User: The target is the bacterial hydrogenase maturation nickel metallochaperone HypA.

Target sequence: MHESLLAKDTLDLILQEAKANKASKVLKAKVKIADTEDISIESFKFHLKNYAQGTIAEDMEIEIEFIQIPIVCNDCGNKFYVDSHFYVCENCGSQNTYLGAEEGITIEYIDVDIEEAKL

Starting nanobody, numbered sequentially along the chain: QVQLQESGGGLVQAGGSLRLSCAASGRTFSIYSMGWFRQAPGKEREFVATVDVPINIRVYADFVKGRFTLSRDNAKNMVYLQMNSLKPEDTAVYYCGALLEDVDFTDWRNYDYWGQGTQVTVSS

In silico complex, binder last:
Amino acid sequence: MHESLLAKDTLDLILQEAKANKASKVLKAKVKIADTEDISIESFKFHLKNYAQGTIAEDMEIEIEFIQIPIVCNDCGNKFYVDSHFYVCENCGSQNTYLGAEEGITIEYIDVDIEEAKL
Amino acid sequence: QVQLQESGGGLVQAGGSLRLSCAASGRTFSIYSMGWFRQAPGKEREFVATVDVPINIRVYADFVKGRFTLSRDNAKNMVYLQMNSLKPEDTAVYYCGALLEDVDFTDWRNYDYWGQGTQVTVSS
């Protein structure tokens, strides 16, 4: 259920961007999923393929990268990884930290055909 | 207002690999698409691989699919072309192009700025 909603949102974005660029077909999409998401990649991919039926993305190859989000210390510059939202710098003990990359689900790239490119 | 600089060309044996780089500078915030085109002596400039900005829509010419990979560093306005399984037919001057408008970004005639080109020579 959670994966189904996320997959629909992801597909809608893929189709929106592809259509805005006059694509005739979506060949591949690469999707990054942050390790802070609690989702099944298999379930997400299944729902994404299902929603793609009857669209220009119905045959697209789907690549999913599960990524770790680094935490960066503002005080010493150290980068580290933890599995919670309470982050203490392992080098200097500071709690003054931030996430070094985007959380959630992002689209890294989309490969498309454009009708003129085939001629 | 936009300057493009290619690098990474050279001489390579058939089956080899090269990685081309293109750096954009100047008014780079106005770039809609960047990409690679090539021109062999006596031939027209032809589309190789392009990407639009900021959504990373990538389009490849049929003759390079599976062999060439385009990538982009959006923060640095860099475009790269990894060329694998090179053939003598790939011998050409490779040009980086920048397009400032929302038009067909696979058509070289629409491109506003070009680099000086980098020679790729593939020997048998």

All structures and binding effects here are inferred by computation rather than observed.

The binder's D52 hydrogen-bonds to target N21. Its R58, also in CDR2, lies against target Y109 and D111, forms a salt bridge with D111, and makes backbone hydrogen bonds with I110 and V112. Does D52G/R58Y strengthen the binder's hold?

Expert: No, predicted binding gets much weaker. The variant has no reliable placement on the target, so its contacts are unknown. Losing the side-chain hydrogen bond and the salt bridge could explain this, but the replacements cannot be judged separately here.

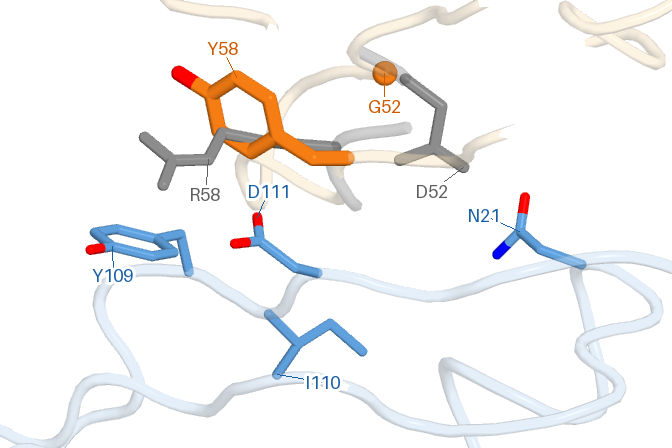
D52G/R58Y, with old side chains in gray, new ones in orange, and target N21, Y109, I110 and D111 in blue. Only one of the repeated predictions is pictured each time, with dashes for its possible hydrogen bonds; the discussion ignores those that don't recur across predictions.

User: Assess whether R58H alone, replacing the arginine that pairs with target D111, damages binding.

Expert: It does; predicted binding suffers badly, and no convincing complex emerges. Histidine is shorter and mostly neutral, so it probably cannot reproduce arginine's attraction to the aspartate.

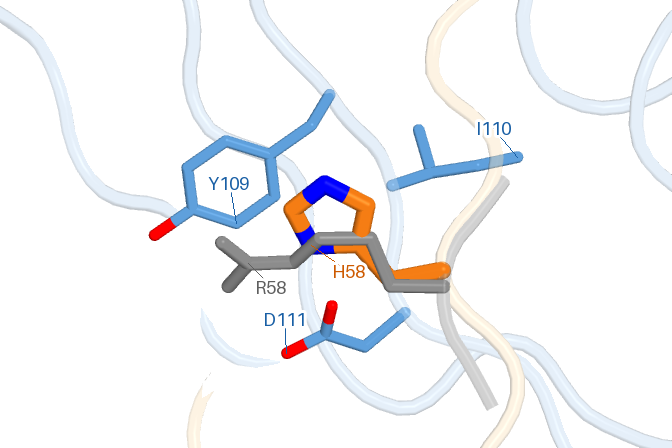
R58H beside target Y109, I110 and D111.

User: R58G/F105Y changes that arginine along with the binder's F105, which rests on target I114 from CDR3. How well does this variant bind?

Expert: Probably far less well than the starting design, and its position on the target is uncertain. Glycine removes the charge and may loosen the backbone that pairs with the target's strand. The part played by F105Y is unresolved.

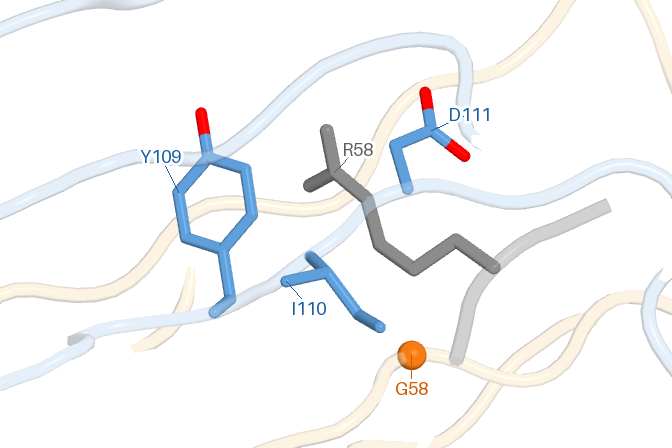
R58G with target Y109, I110 and D111.

User: The binder's I57, next to R58 in CDR2, touches target E17, I110 and V112. Is I57F/R58P a stronger binder than the best design so far, or a weaker one?

Expert: A much weaker one, by prediction, with no dependable bound arrangement. Proline lacks both the positive charge and the backbone NH used in strand pairing, and phenylalanine may crowd its neighbors. Either replacement could be responsible.

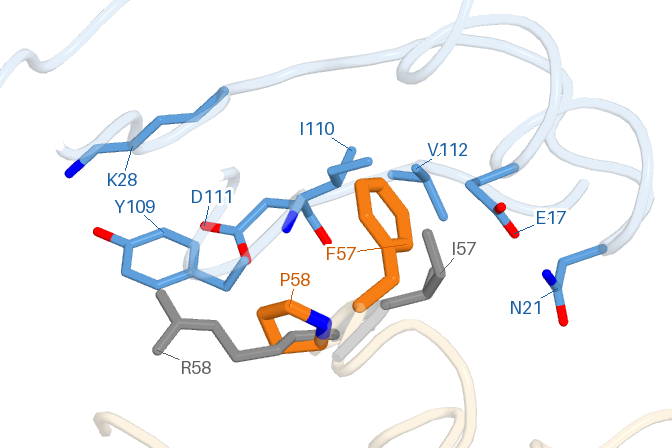
I57F/R58P laid onto the earlier design's pose, with target residues including E17, Y109, I110, D111 and V112.

User: In CDR1, the binder's Y32 only grazes target N21. Is Y32E expected to increase affinity?

Expert: Yes, an increase is expected, and this becomes the best design so far. E32 has no lasting contact with the target, while the binder's I55 gains one with target L13. Any benefit seems indirect, perhaps through a shift in the loops; the contacts do not establish the cause.

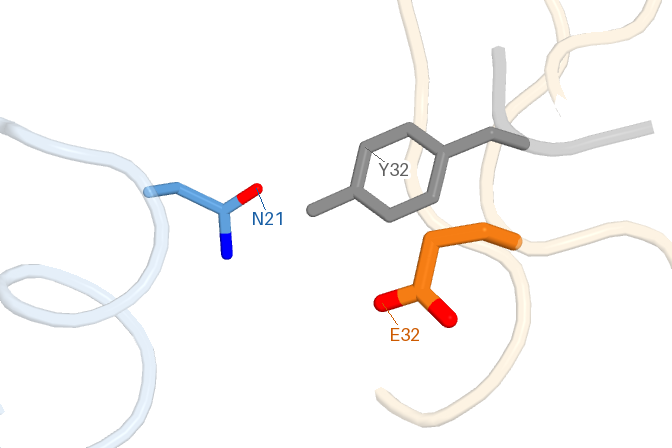
Y32E shown with target N21.

User: With Y32E carried forward, the binder's I55 in CDR2 sits against target L13, E17 and I107. How's binding affected by I55L?

Expert: Negatively, in the prediction, so I55 stays. L55 keeps target E17 but loses L13 and I107. The binder's D52 also no longer sits near the like-charged target E17, apparently without compensating. Leucine branches farther from the backbone than isoleucine, which may fit less snugly between the target's helix and strand in this setting.

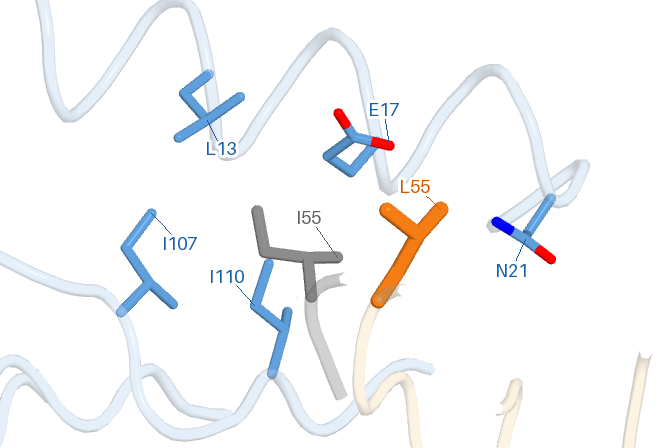
I55L among target L13, E17, N21, I107 and I110.

User: The binder's S33, in CDR1, makes no consistent contact with the target. Does S33R strengthen the hold?

Expert: Yes, it strengthens predicted binding, making Y32E/S33R the best design so far. R33 hydrogen-bonds to N21 on the target's helix. The long arginine side chain probably spans a gap that serine cannot.

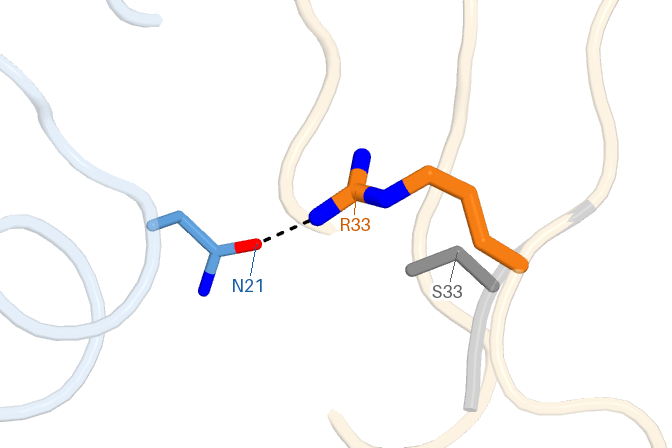
S33R shown with target N21.

User: In CDR2, the binder's N56 hydrogen-bonds to the backbone of target E108, leans on Y109 and pairs its backbone with I110. R58 still has its salt bridge to target D111. Assess whether N56Y/R58H damages binding.

Expert: It does; computed binding suffers. Both positions keep their packing and backbone pairing, but Y56 loses the bond to target E108, and H58 offers D111 a hydrogen bond in place of the salt bridge. The binder's R72 picks up a bond to the target E108 backbone, which seems insufficient to offset the losses. Either replacement may contribute.

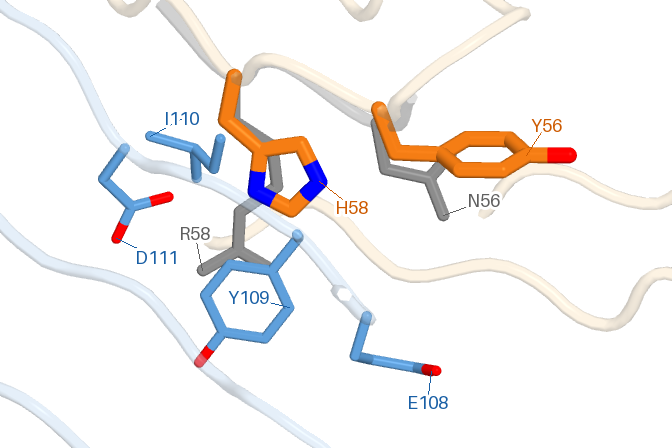
N56Y/R58H alongside target E108, Y109, I110 and D111.

User: In the Y32E/S33R design, the binder's I55 rests only on target E17. After I55L in this setting, how well does it bind?

Expert: Probably about as well as before, so the replacement is not kept. L55 reaches target L13 as well as E17, and the binder's F105 gains contact with target N21. The added packing brings no clear predicted benefit, but the contrast with the earlier I55L suggests that this position depends on its surroundings.

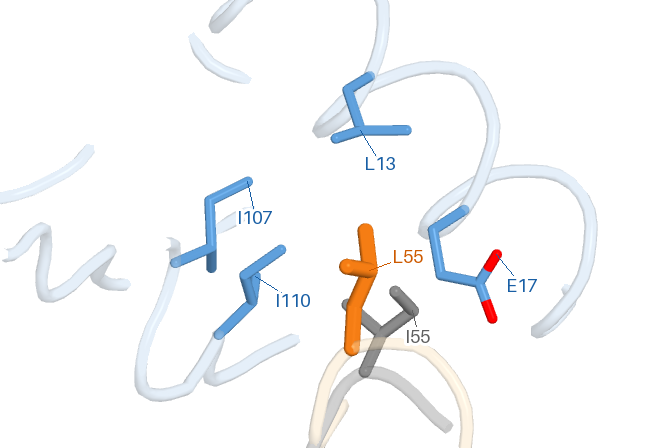
I55L with target L13, E17, I107 and I110.

User: The binder's I57 now touches target E17, N21, I110 and V112. Which better describes I57L: stronger than the best design so far, or weaker?

Expert: Neither; it is predicted to bind equivalently and is not adopted. L57 keeps target E17, N21 and V112 but loses I110, while the binder's I55 gains target I107. Hydrophobic contact appears to be redistributed with little net effect.

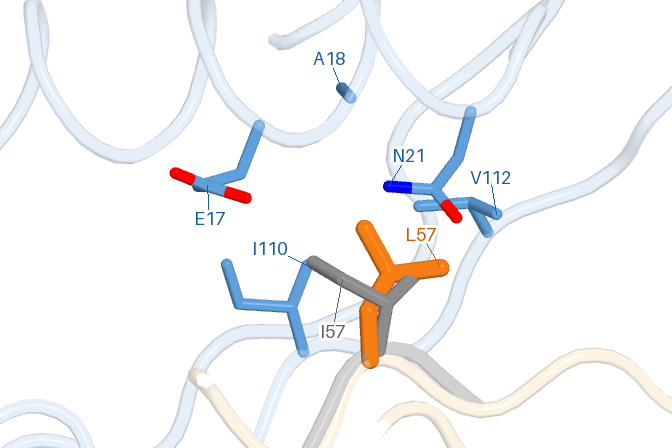
I57L among target E17, A18, N21, I110 and V112.

User: Is F105M, replacing the binder's ring that lies on target I114, expected to increase affinity?

Expert: No; essentially no change is expected, and F105 stays. M105 also lies against target I114, suggesting that a flexible hydrophobic side chain can serve here as well as an aromatic ring.

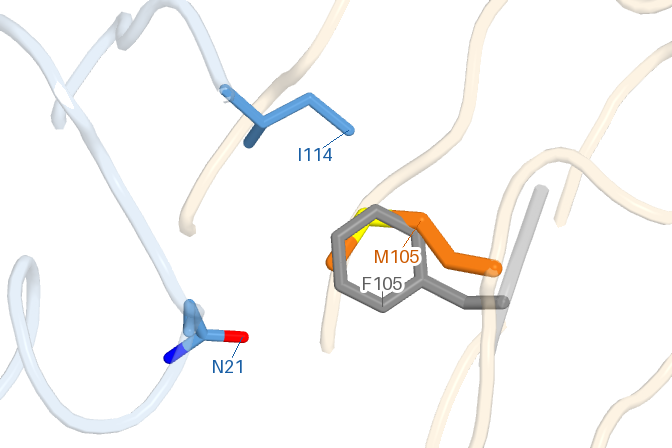
F105M with target N21 and I114.

User: The binder's R58 still lies along target Y109 to V112, its charge paired with D111. How's binding affected by R58Y alone?

Expert: Negatively, according to the prediction. Y58 preserves the backbone bonds and the packing against target Y109 and D111, but has no salt bridge. Elsewhere, the binder's K65 loses its salt bridge to target D113, and its F105 leaves target I114. New contacts from binder F47 to target I114, and from binder V59 to target N21 and V112, apparently cannot make up for the lost charge pairing.

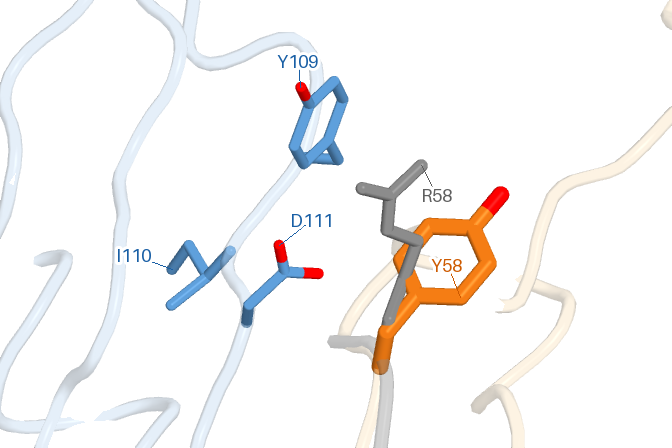
R58Y beside target Y109, I110 and D111.

User: F105W puts a larger ring where the binder's phenylalanine meets target I114. Does it strengthen the hold?

Expert: No, predicted binding stays roughly where it was, and F105 is retained. W105 touches the same target residue, so the extra bulk seems to be accommodated without finding anything useful to do.

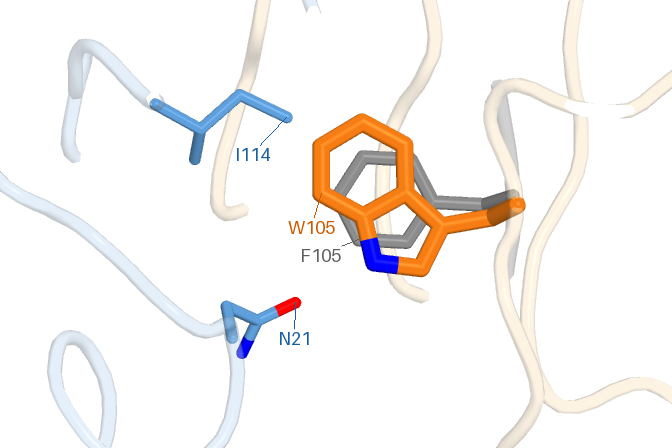
F105W with target N21 and I114.

User: Assess whether R58H damages binding in the Y32E/S33R design, where the binder's arginine still pairs with target D111.

Expert: It does; modelled binding suffers even with N56 intact. H58 keeps the packing and backbone pairing and hydrogen-bonds to target D111. The binder's F47 gains target I114, and its V59 gains target N21 and V112. As with tyrosine, the missing salt bridge is the likely cost, and R58 stays.

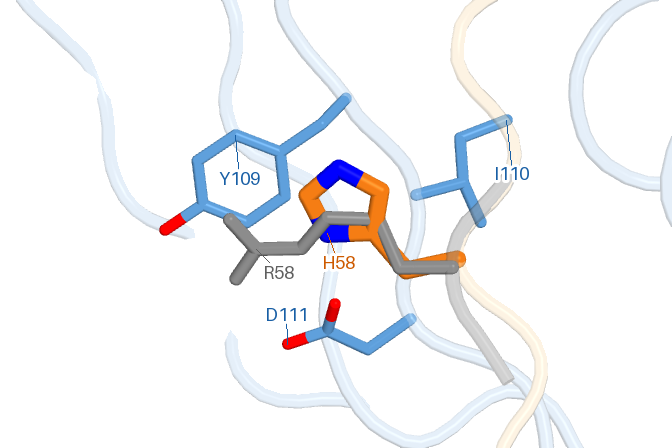
R58H alongside target Y109, I110 and D111.

User: The binder's I55 touches target E17, and its I57 touches target E17, N21, I110 and V112. After I55L/I57L together, how well does it bind?

Expert: Probably better than before; the prediction makes this the best design so far. L55 contacts target L13, E17 and I110, while L57 keeps all of isoleucine's partners. The salt bridge from binder K65 to target D113 is lost. Neither replacement helps alone in this setting, so the leucines may fit jointly between helix and strand in a way that a mixed pair cannot.

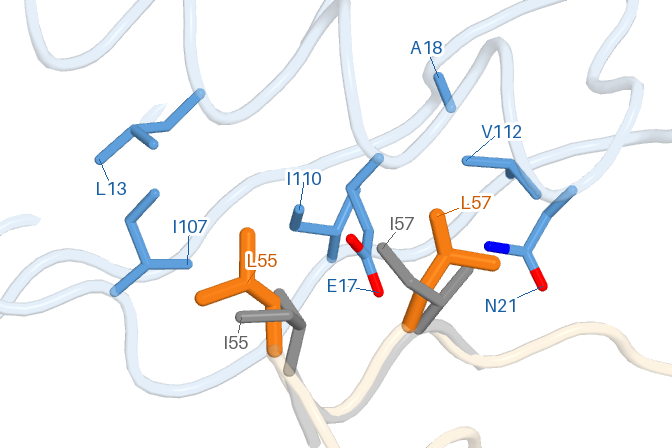
I55L/I57L among target L13, E17, A18, N21, I107, I110 and V112.

User: With both leucines carried forward, the binder's R58 keeps its packing, backbone pairing and salt bridge to target D111. Is R58Y now stronger than the best design so far, or weaker?

Expert: Far weaker, by prediction. No trustworthy bound structure is available to show new contacts. The revised hydrophobic packing apparently does not remove the need for arginine.

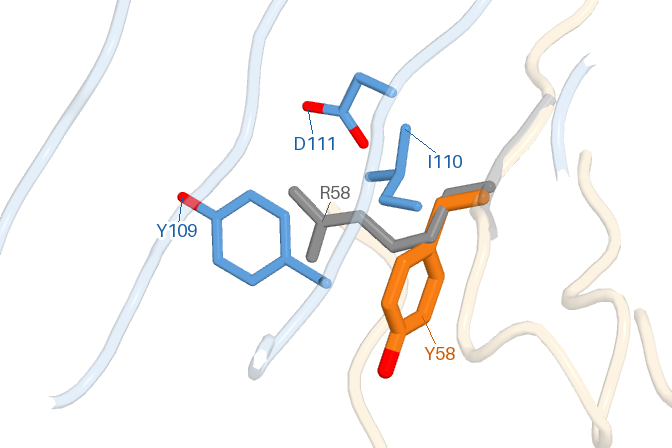
R58Y laid onto the earlier design's pose, with target Y109, I110 and D111.

User: Which design is best overall?

Expert: Y32E/S33R/I55L/L57-containing design from the I55L/I57L variant. It is predicted to bind far better than the start, and its interface is modelled with confidence.

Its sequence: QVQLQESGGGLVQAGGSLRLSCAASGRTFSIERMGWFRQAPGKEREFVATVDVPLNLRVYADFVKGRFTLSRDNAKNMVYLQMNSLKPEDTAVYYCGALLEDVDFTDWRNYDYWGQGTQVTVSS

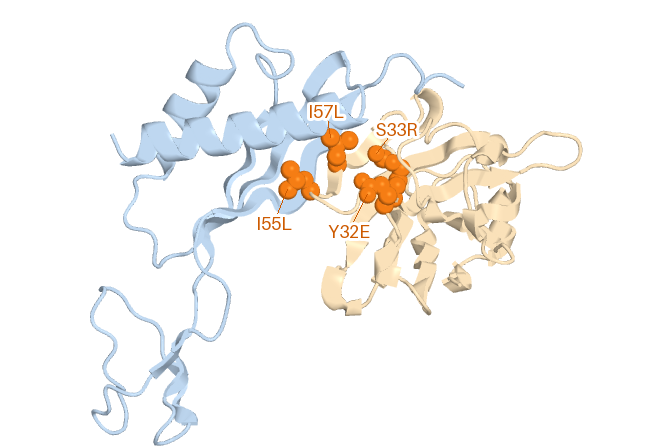
The whole final complex, with the target pale blue, the binder pale orange, and side chains that differ from the start as orange spheres.

User: What does this target want from a binder?

Expert: The predictions favor a CDR2 that pairs with the target's strand, using the backbones of binder N56 and R58 against target I110 and V112. Arginine at 58 is the clearest preference, probably for its salt bridge to target D111. The binder's N56 also bonds to the backbone of target E108, though it is never replaced alone.

Between the target's helix and strand, they favor leucines at binder positions 55 and 57 together, covering target L13, E17, N21, I110 and V112. In CDR1, they favor arginine at 33, which joins binder D52 in hydrogen-bonding to target N21, and glutamate at 32, for unclear reasons. The binder's V59 and F105 cover target I114, with phenylalanine, methionine and tryptophan about equally suitable at 105, and its framework D62 forms a salt bridge with target K118.

The predictions argue against giving up R58, even when packing survives, and against changing I55 to leucine without its partner at 57. Like charges remain close between binder D52 and target E17, and between binder D104 and target E116, but no variant isolates the effect of relieving them.